User: An arginine on one helix of a bacterial BadM/Rrf2 family transcriptional regulator sits amid acidic side chains, leucines and alanines. What does a nanobody need to bind there?

The target sequence is: MPLYGASVEYALHTLLNLALAPPGTAPSARDLADFQRLPVPFIQKLLTQLEKAGLVTGAEGIRGGWRMARAANAITVLDVADAAKGDDALFKCRNIRARCALWDDASPPQAAVSGVCSIHAVMLSAEAAMRQELAAHTLADIVDRVTDKSSAAFPTVAANWFDNRSANRRGGVFTGDNRD

The starting nanobody is: EVQLVESGGGLVQPGGSLRLSCAASGFLVSGYVIAWFRQAPGKEREGVSGIKGYSGSTYYADSVKGRFTISSDNAKNTVYLQMNSLRPEDTAVYYCARIASAAIDILDPRSAKYWGKGTLVTVSS

Here is the predicted structure of the unmutated complex.
């Protein structure tokens, strides 16, 4: 099982899509879900988590849609990971010293279980190092890398895909344009 | 388990200095955001100063800029608040807290996830 759940990866892709979408297209939860080939309710829940963290905002009414609430250079990968991961600890102490065969489920001596064990200390250090690395990268850094590494096609194709979704909404019941 | 333990409070004369300590356990301060808050009698808890452990960036409420300094010692897993030029209006219970990384305002008490139990600072003649 990966250390970060699928929600973190999907949150980063959702924000990348919002950053690549043309100004004024304001992708809906359905647009974002269809692009990633995920269920709409999953993307709606993810967007709610991101909105609670102040990373995205939803427009009200029939012209609804989603946009980033901060500039891409003001959103760190750590911000996104924390928002999508929730309160779950990255590493859990299994308390093996207290539950091992030496004690037969009896109360172990305090000296054997006091303080943070050396193994857990290493895991806390690893967690801090991972958080520092994630904080060193912004969504803008990811956008730049995608733009630099793609053939010229992917950012343009993604932008056109979202623009076409917006145009179809304007040709139907509502525009989806938040600039009004 | 995440714990934050404040120490260093006490009684001090106006113009004096005090250094508060926030010892963290269950996580390393170098990976998180830690902030100091204070609550005076009859008032709401308010942000004082914060530090992003992963970048070293520091933040101060306007009322304490130039007088208070926040710092961290990663080897001791401790965040400090050096309080100089203390005034009677600085009298409060001081709390340290761990703040959500995505918080827009790390000095907003609503951004705090874990709290210490506080240490009293009294500034009086």

Advisor: All structures and effects here come from a prediction model, not from measurement, and real binding may differ. Numbering runs sequentially along each chain, without an antibody scheme.

That arginine is Arg131. In the nanobody's first binding loop, CDR1, the Gly31 backbone hydrogen-bonds to it, while Tyr32 lies against it and hydrogen-bonds to target Glu127. The Ser30 backbone bonds to target Gln132, and Leu28 covers target Leu124, Ser125 and Ala128.

In CDR2, Tyr54 meets target Leu78, Gln132 and Ala135. In CDR3, Ser101 and Ala102 reach target Arg70, Leu78, Asp79 and Asp82, and Lys113 forms a salt bridge with target Asp87. Each round alters the parent sequence, meaning the best nanobody so far.

User: The first round changes Gly31 to Glu in CDR1. What happens?

Advisor: The change is predicted to diminish binding greatly. Glycine's backbone bonds to target Arg131, but with glutamate the nanobody cannot be placed reliably. An acid beside an arginine looks attractive, yet this position probably lacks room for it or needs a backbone shape that glycine adopts most easily.

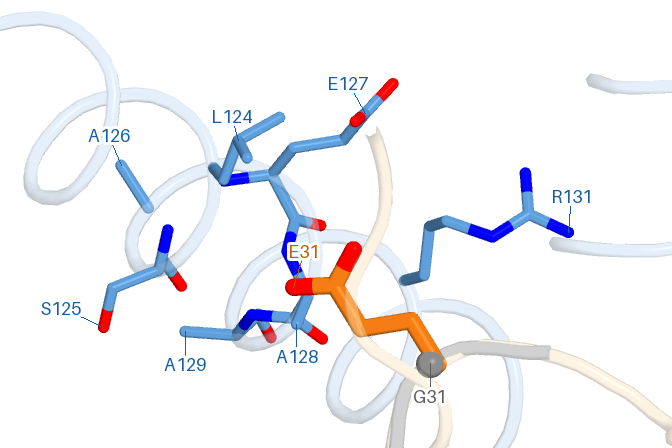
Gly31 to Glu, laid onto the parent's pose near target Glu127, Ala128 and Arg131, with the old side chain gray, the new one orange and target residues blue. These views use one predicted model apiece and draw its polar contacts as dashes; a bond that most other predictions lack is treated as absent in the text.

User: What about Tyr32 to Lys, next door?

Advisor: It scores below the parent sequence. Tyrosine offers a hydrogen bond to target Glu127 and a flat ring to Arg131, whereas the lysine variant has no dependable modelled arrangement. Lysine could in principle pair with the glutamate, but losing the ring and putting positive charge near the arginine may cost more.

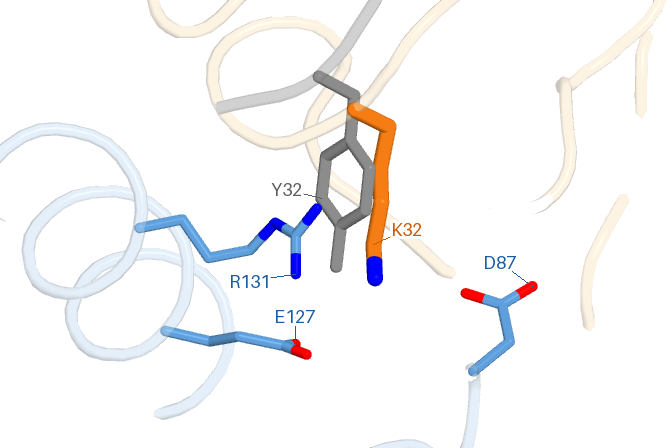
Tyr32 to Lys, with target Asp87, Glu127 and Arg131.

User: And Phe27 to Tyr, also in CDR1?

Advisor: This variant is predicted to bind more tightly and becomes the parent sequence. The change adds a hydroxyl, but either ring only grazes target Leu124, so the contacts do not explain the gain.

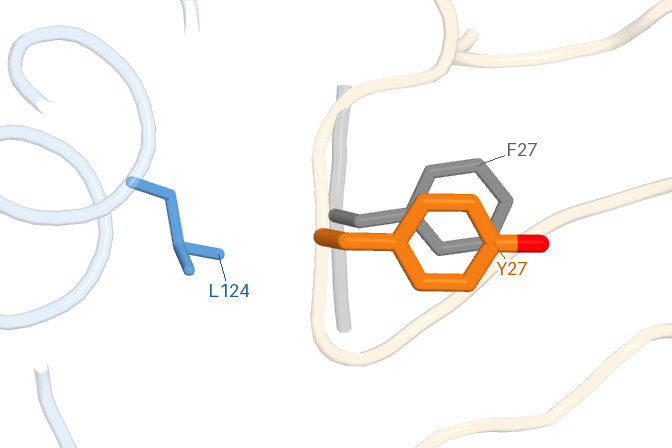
Phe27 to Tyr, beside target Leu124.

User: In CDR3, how does Ala102 to Phe fare?

Advisor: It is predicted to boost binding and is carried forward. Alanine touches target Asp79 and hydrogen-bonds through its backbone to Arg70. Phenylalanine keeps both interactions and extends to target Ala53, Asp82 and Ala83. The ring probably fills space that a methyl group leaves open, since even an acidic patch offers carbon surface to rest against.

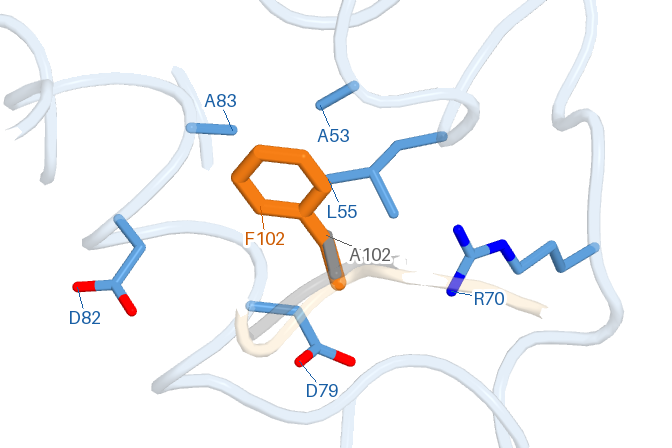
Ala102 to Phe, among target Ala53, Arg70, Asp79, Asp82 and Ala83.

User: Back in CDR1, what does Tyr32 to Phe do?

Advisor: It scores about level with the parent sequence, so Tyr32 stays. The hydrogen bond to target Glu127 disappears, but the ring lies against both Glu127 and Arg131, and nanobody Ser101 gains a hydrogen bond to target Asp79. Together with the lysine result, this suggests that the ring matters more than its hydroxyl, although the new bond could mask a loss.

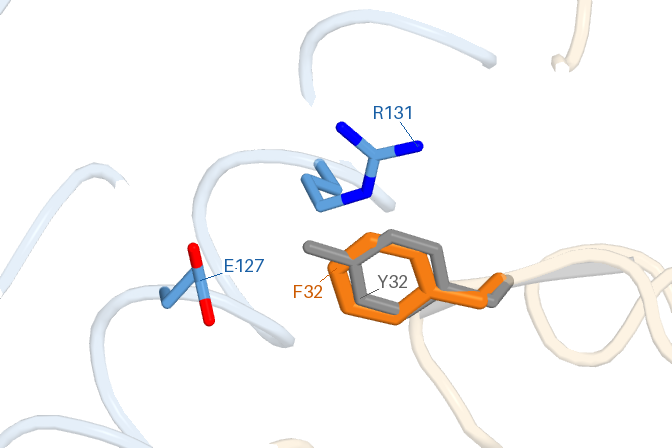
Tyr32 to Phe, with target Glu127 and Arg131.

User: What comes of Tyr54 to Lys in CDR2?

Advisor: The nanobody is predicted to bind far more weakly. Tyrosine spreads across target Leu78, Gln132 and Ala135, and with lysine no trustworthy complex emerges. That largely nonpolar patch plausibly suits a broad ring better than a flexible, charged chain.

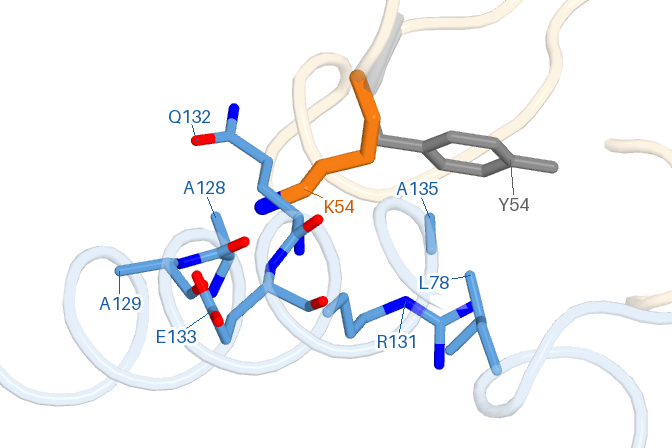
Tyr54 to Lys, laid onto the parent's pose near target Leu78, Arg131, Gln132 and Ala135.

User: Suppose the change is Phe102 to Tyr, in CDR3?

Advisor: Predicted binding is essentially unchanged, and Phe102 remains. Tyrosine meets the same target residues, Ala53, Asp79, Asp82 and Ala83, and keeps the backbone bond to Arg70. Nanobody Ser101 again gains a bond to target Asp79, without evident benefit. Either aromatic ring seems to serve here.

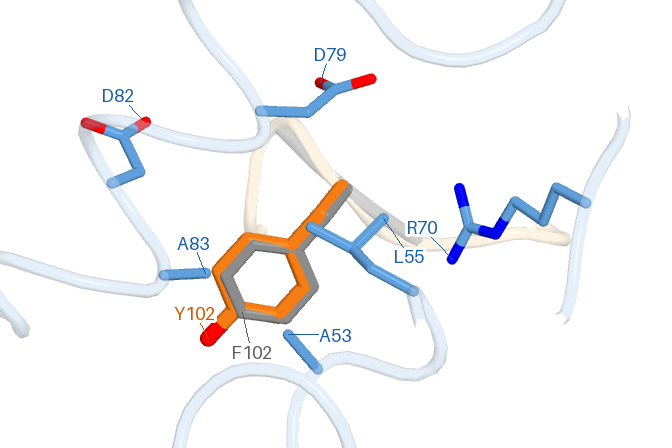
Phe102 to Tyr, with target Ala53, Arg70, Asp79, Asp82 and Ala83.

User: How about Ala100 to Pro in the same loop?

Advisor: This scores above the parent sequence, so Pro100 joins Tyr27 and Phe102. Neither alanine nor proline makes lasting contact with the target, though neighbouring Ser101 gains the hydrogen bond to target Asp79. Proline restricts the backbone and may hold CDR3 in a favorable shape. The bond alone is a doubtful explanation, because it also appears in rounds that bring no gain.

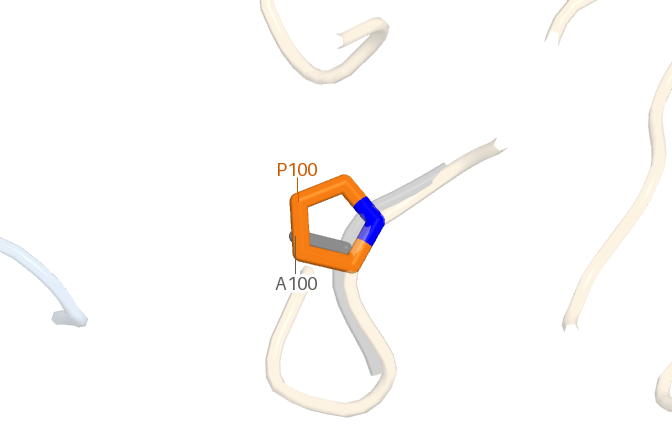
Ala100 to Pro, with no target residue close enough to be drawn.

User: What is the effect of Leu28 to Ala in CDR1?

Advisor: The two versions score about the same, and Leu28 is retained. Leucine sits against target Leu124, Ser125 and Ala128, while alanine merely brushes Leu124 and Ala128. A contact can look substantial in a structure and apparently contribute little.

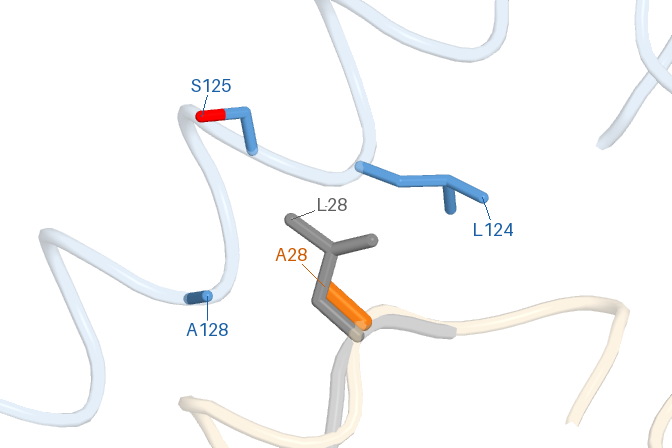
Leu28 to Ala, beside target Leu124, Ser125 and Ala128.

User: And Phe102 to Ala, restoring the starting residue in CDR3?

Advisor: The reversal is predicted to diminish binding, so phenylalanine stays. Alanine keeps the backbone bond to target Arg70 and the contact with Asp79, but gives up Ala53, Asp82 and Ala83. Nanobody Ile104, which by now leans on target Arg70, loses that contact too. This supports the value of the ring even with Pro100 in place.

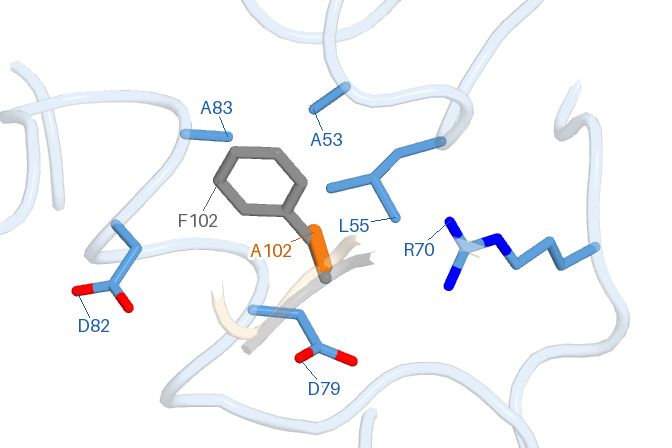
Phe102 to Ala, with target Ala53, Arg70, Asp79, Asp82 and Ala83.

User: What happens with Gly31 to Trp in CDR1?

Advisor: It scores far below the parent sequence. Glycine brings its backbone up to target Arg131, whereas the tryptophan variant's placement is uncertain. Since a neutral aromatic and an acid both fare badly, crowding or backbone strain is a likelier cause than charge alone.

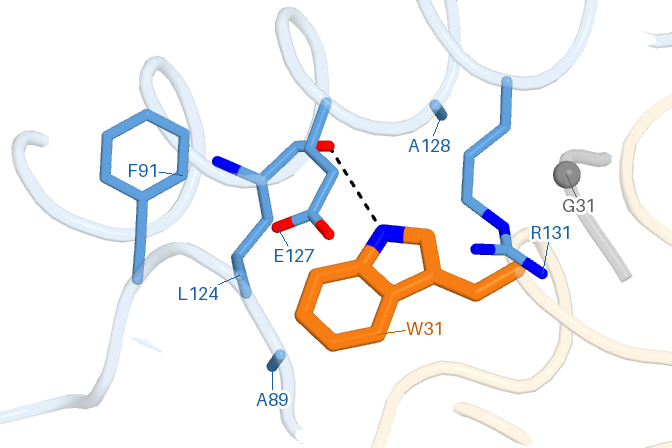
Gly31 to Trp, with target Phe91, Leu124, Glu127, Ala128 and Arg131.

User: How does Gly31 to Glu do in the current parent sequence?

Advisor: Once more, the variant is predicted to bind much more weakly. No convincing complex replaces the one in which glycine bonds to target Arg131. The changes adopted elsewhere do not appear to make this position more tolerant.

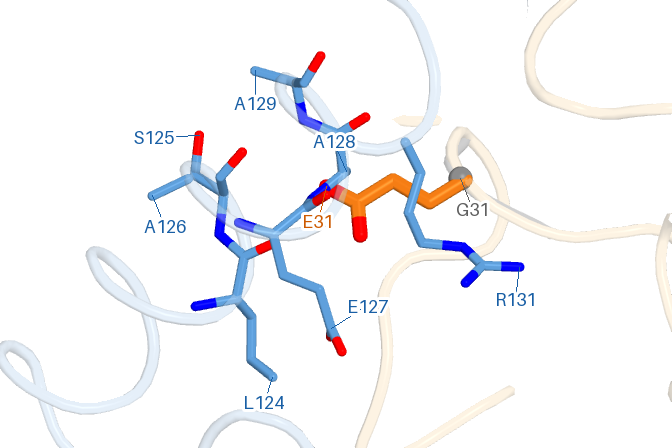
Gly31 to Glu, laid onto the parent's pose near target Leu124, Glu127, Ala128 and Arg131.

User: What about Ile104 to Tyr in CDR3?

Advisor: It makes no clear difference to predicted binding, and Ile104 stays. Isoleucine rests against target Arg70, while tyrosine only skims it. Aromatic rings can stack on arginine, but this one does not appear to, and the closer contact seems dispensable.

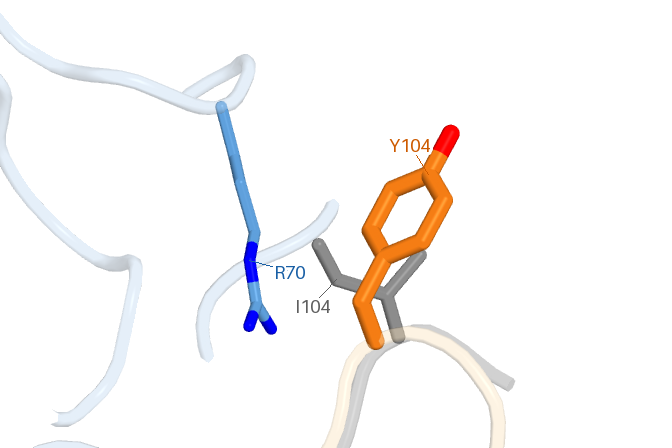
Ile104 to Tyr, beside target Arg70.

User: And Ser101 to Thr, in that same loop?

Advisor: Threonine scores below serine and is not kept. Both touch target Leu78 and hydrogen-bond to Asp79 and Asp82, so the contacts leave the loss unexplained. The extra methyl group may crowd a snug site or strain the loop.

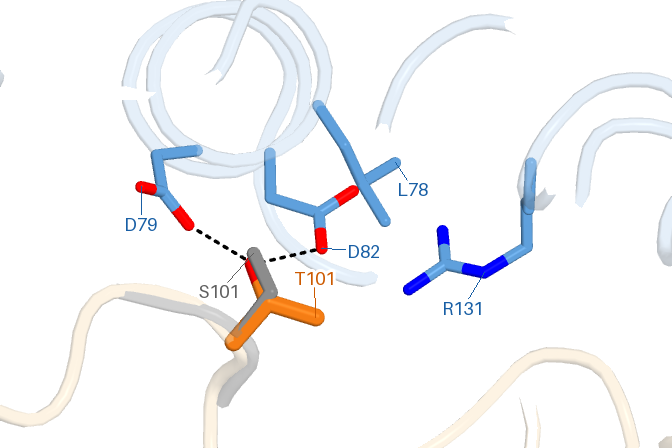
Ser101 to Thr, with target Leu78, Asp79, Asp82 and Arg131.

User: What does Ser101 to Tyr do?

Advisor: It is predicted to diminish binding sharply. Serine sits by target Leu78 and bonds to Asp79 and Asp82, but the tyrosine variant cannot be positioned with confidence. Tyrosine carries its hydroxyl at the far end of a bulky ring, so this result and the threonine one both suggest limited room.

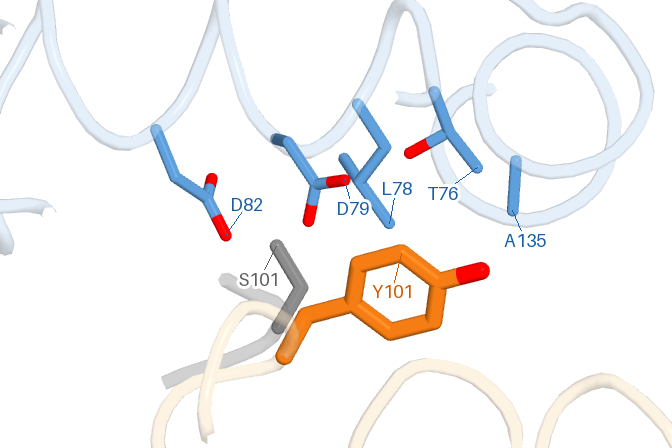
Ser101 to Tyr, with target Thr76, Leu78, Asp79, Asp82 and Ala135.

User: Which design comes out best overall?

Advisor: The one combining Phe27 to Tyr, Ala100 to Pro and Ala102 to Phe. It scores far above the starting nanobody, and its interface is predicted with confidence.

Its sequence is: EVQLVESGGGLVQPGGSLRLSCAASGYLVSGYVIAWFRQAPGKEREGVSGIKGYSGSTYYADSVKGRFTISSDNAKNTVYLQMNSLRPEDTAVYYCARIPSFAIDILDPRSAKYWGKGTLVTVSS

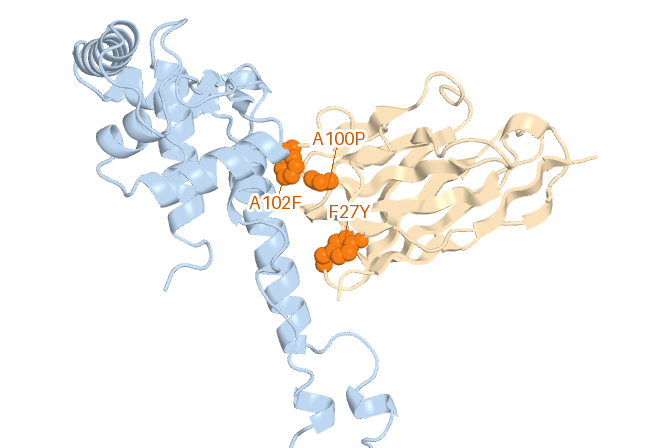
The whole final complex, with the target pale blue, the nanobody pale orange and the side chains that differ from the start as orange spheres.

User: So what does this target want from a binder?

Advisor: The predictions favor small residues where the nanobody approaches closely, with aromatic rings around them. The small ones are Gly31, whose backbone bonds to target Arg131, and Ser101, which bonds to target Asp79 and Asp82. The rings are Tyr or Phe at position 32 against target Glu127 and Arg131, Tyr54 over target Leu78, Gln132 and Ala135, and Phe or Tyr at position 102 across target Ala53, Asp79, Asp82 and Ala83.

Nanobody Tyr27 and Pro100 are also favored despite little or no direct contact, while positions 28 and 104 tolerate the replacements tried. The predictions argue against a bulky or acidic residue at 31, enlarging Ser101, shrinking 102 to alanine, or trading the rings at 32 and 54 for lysine.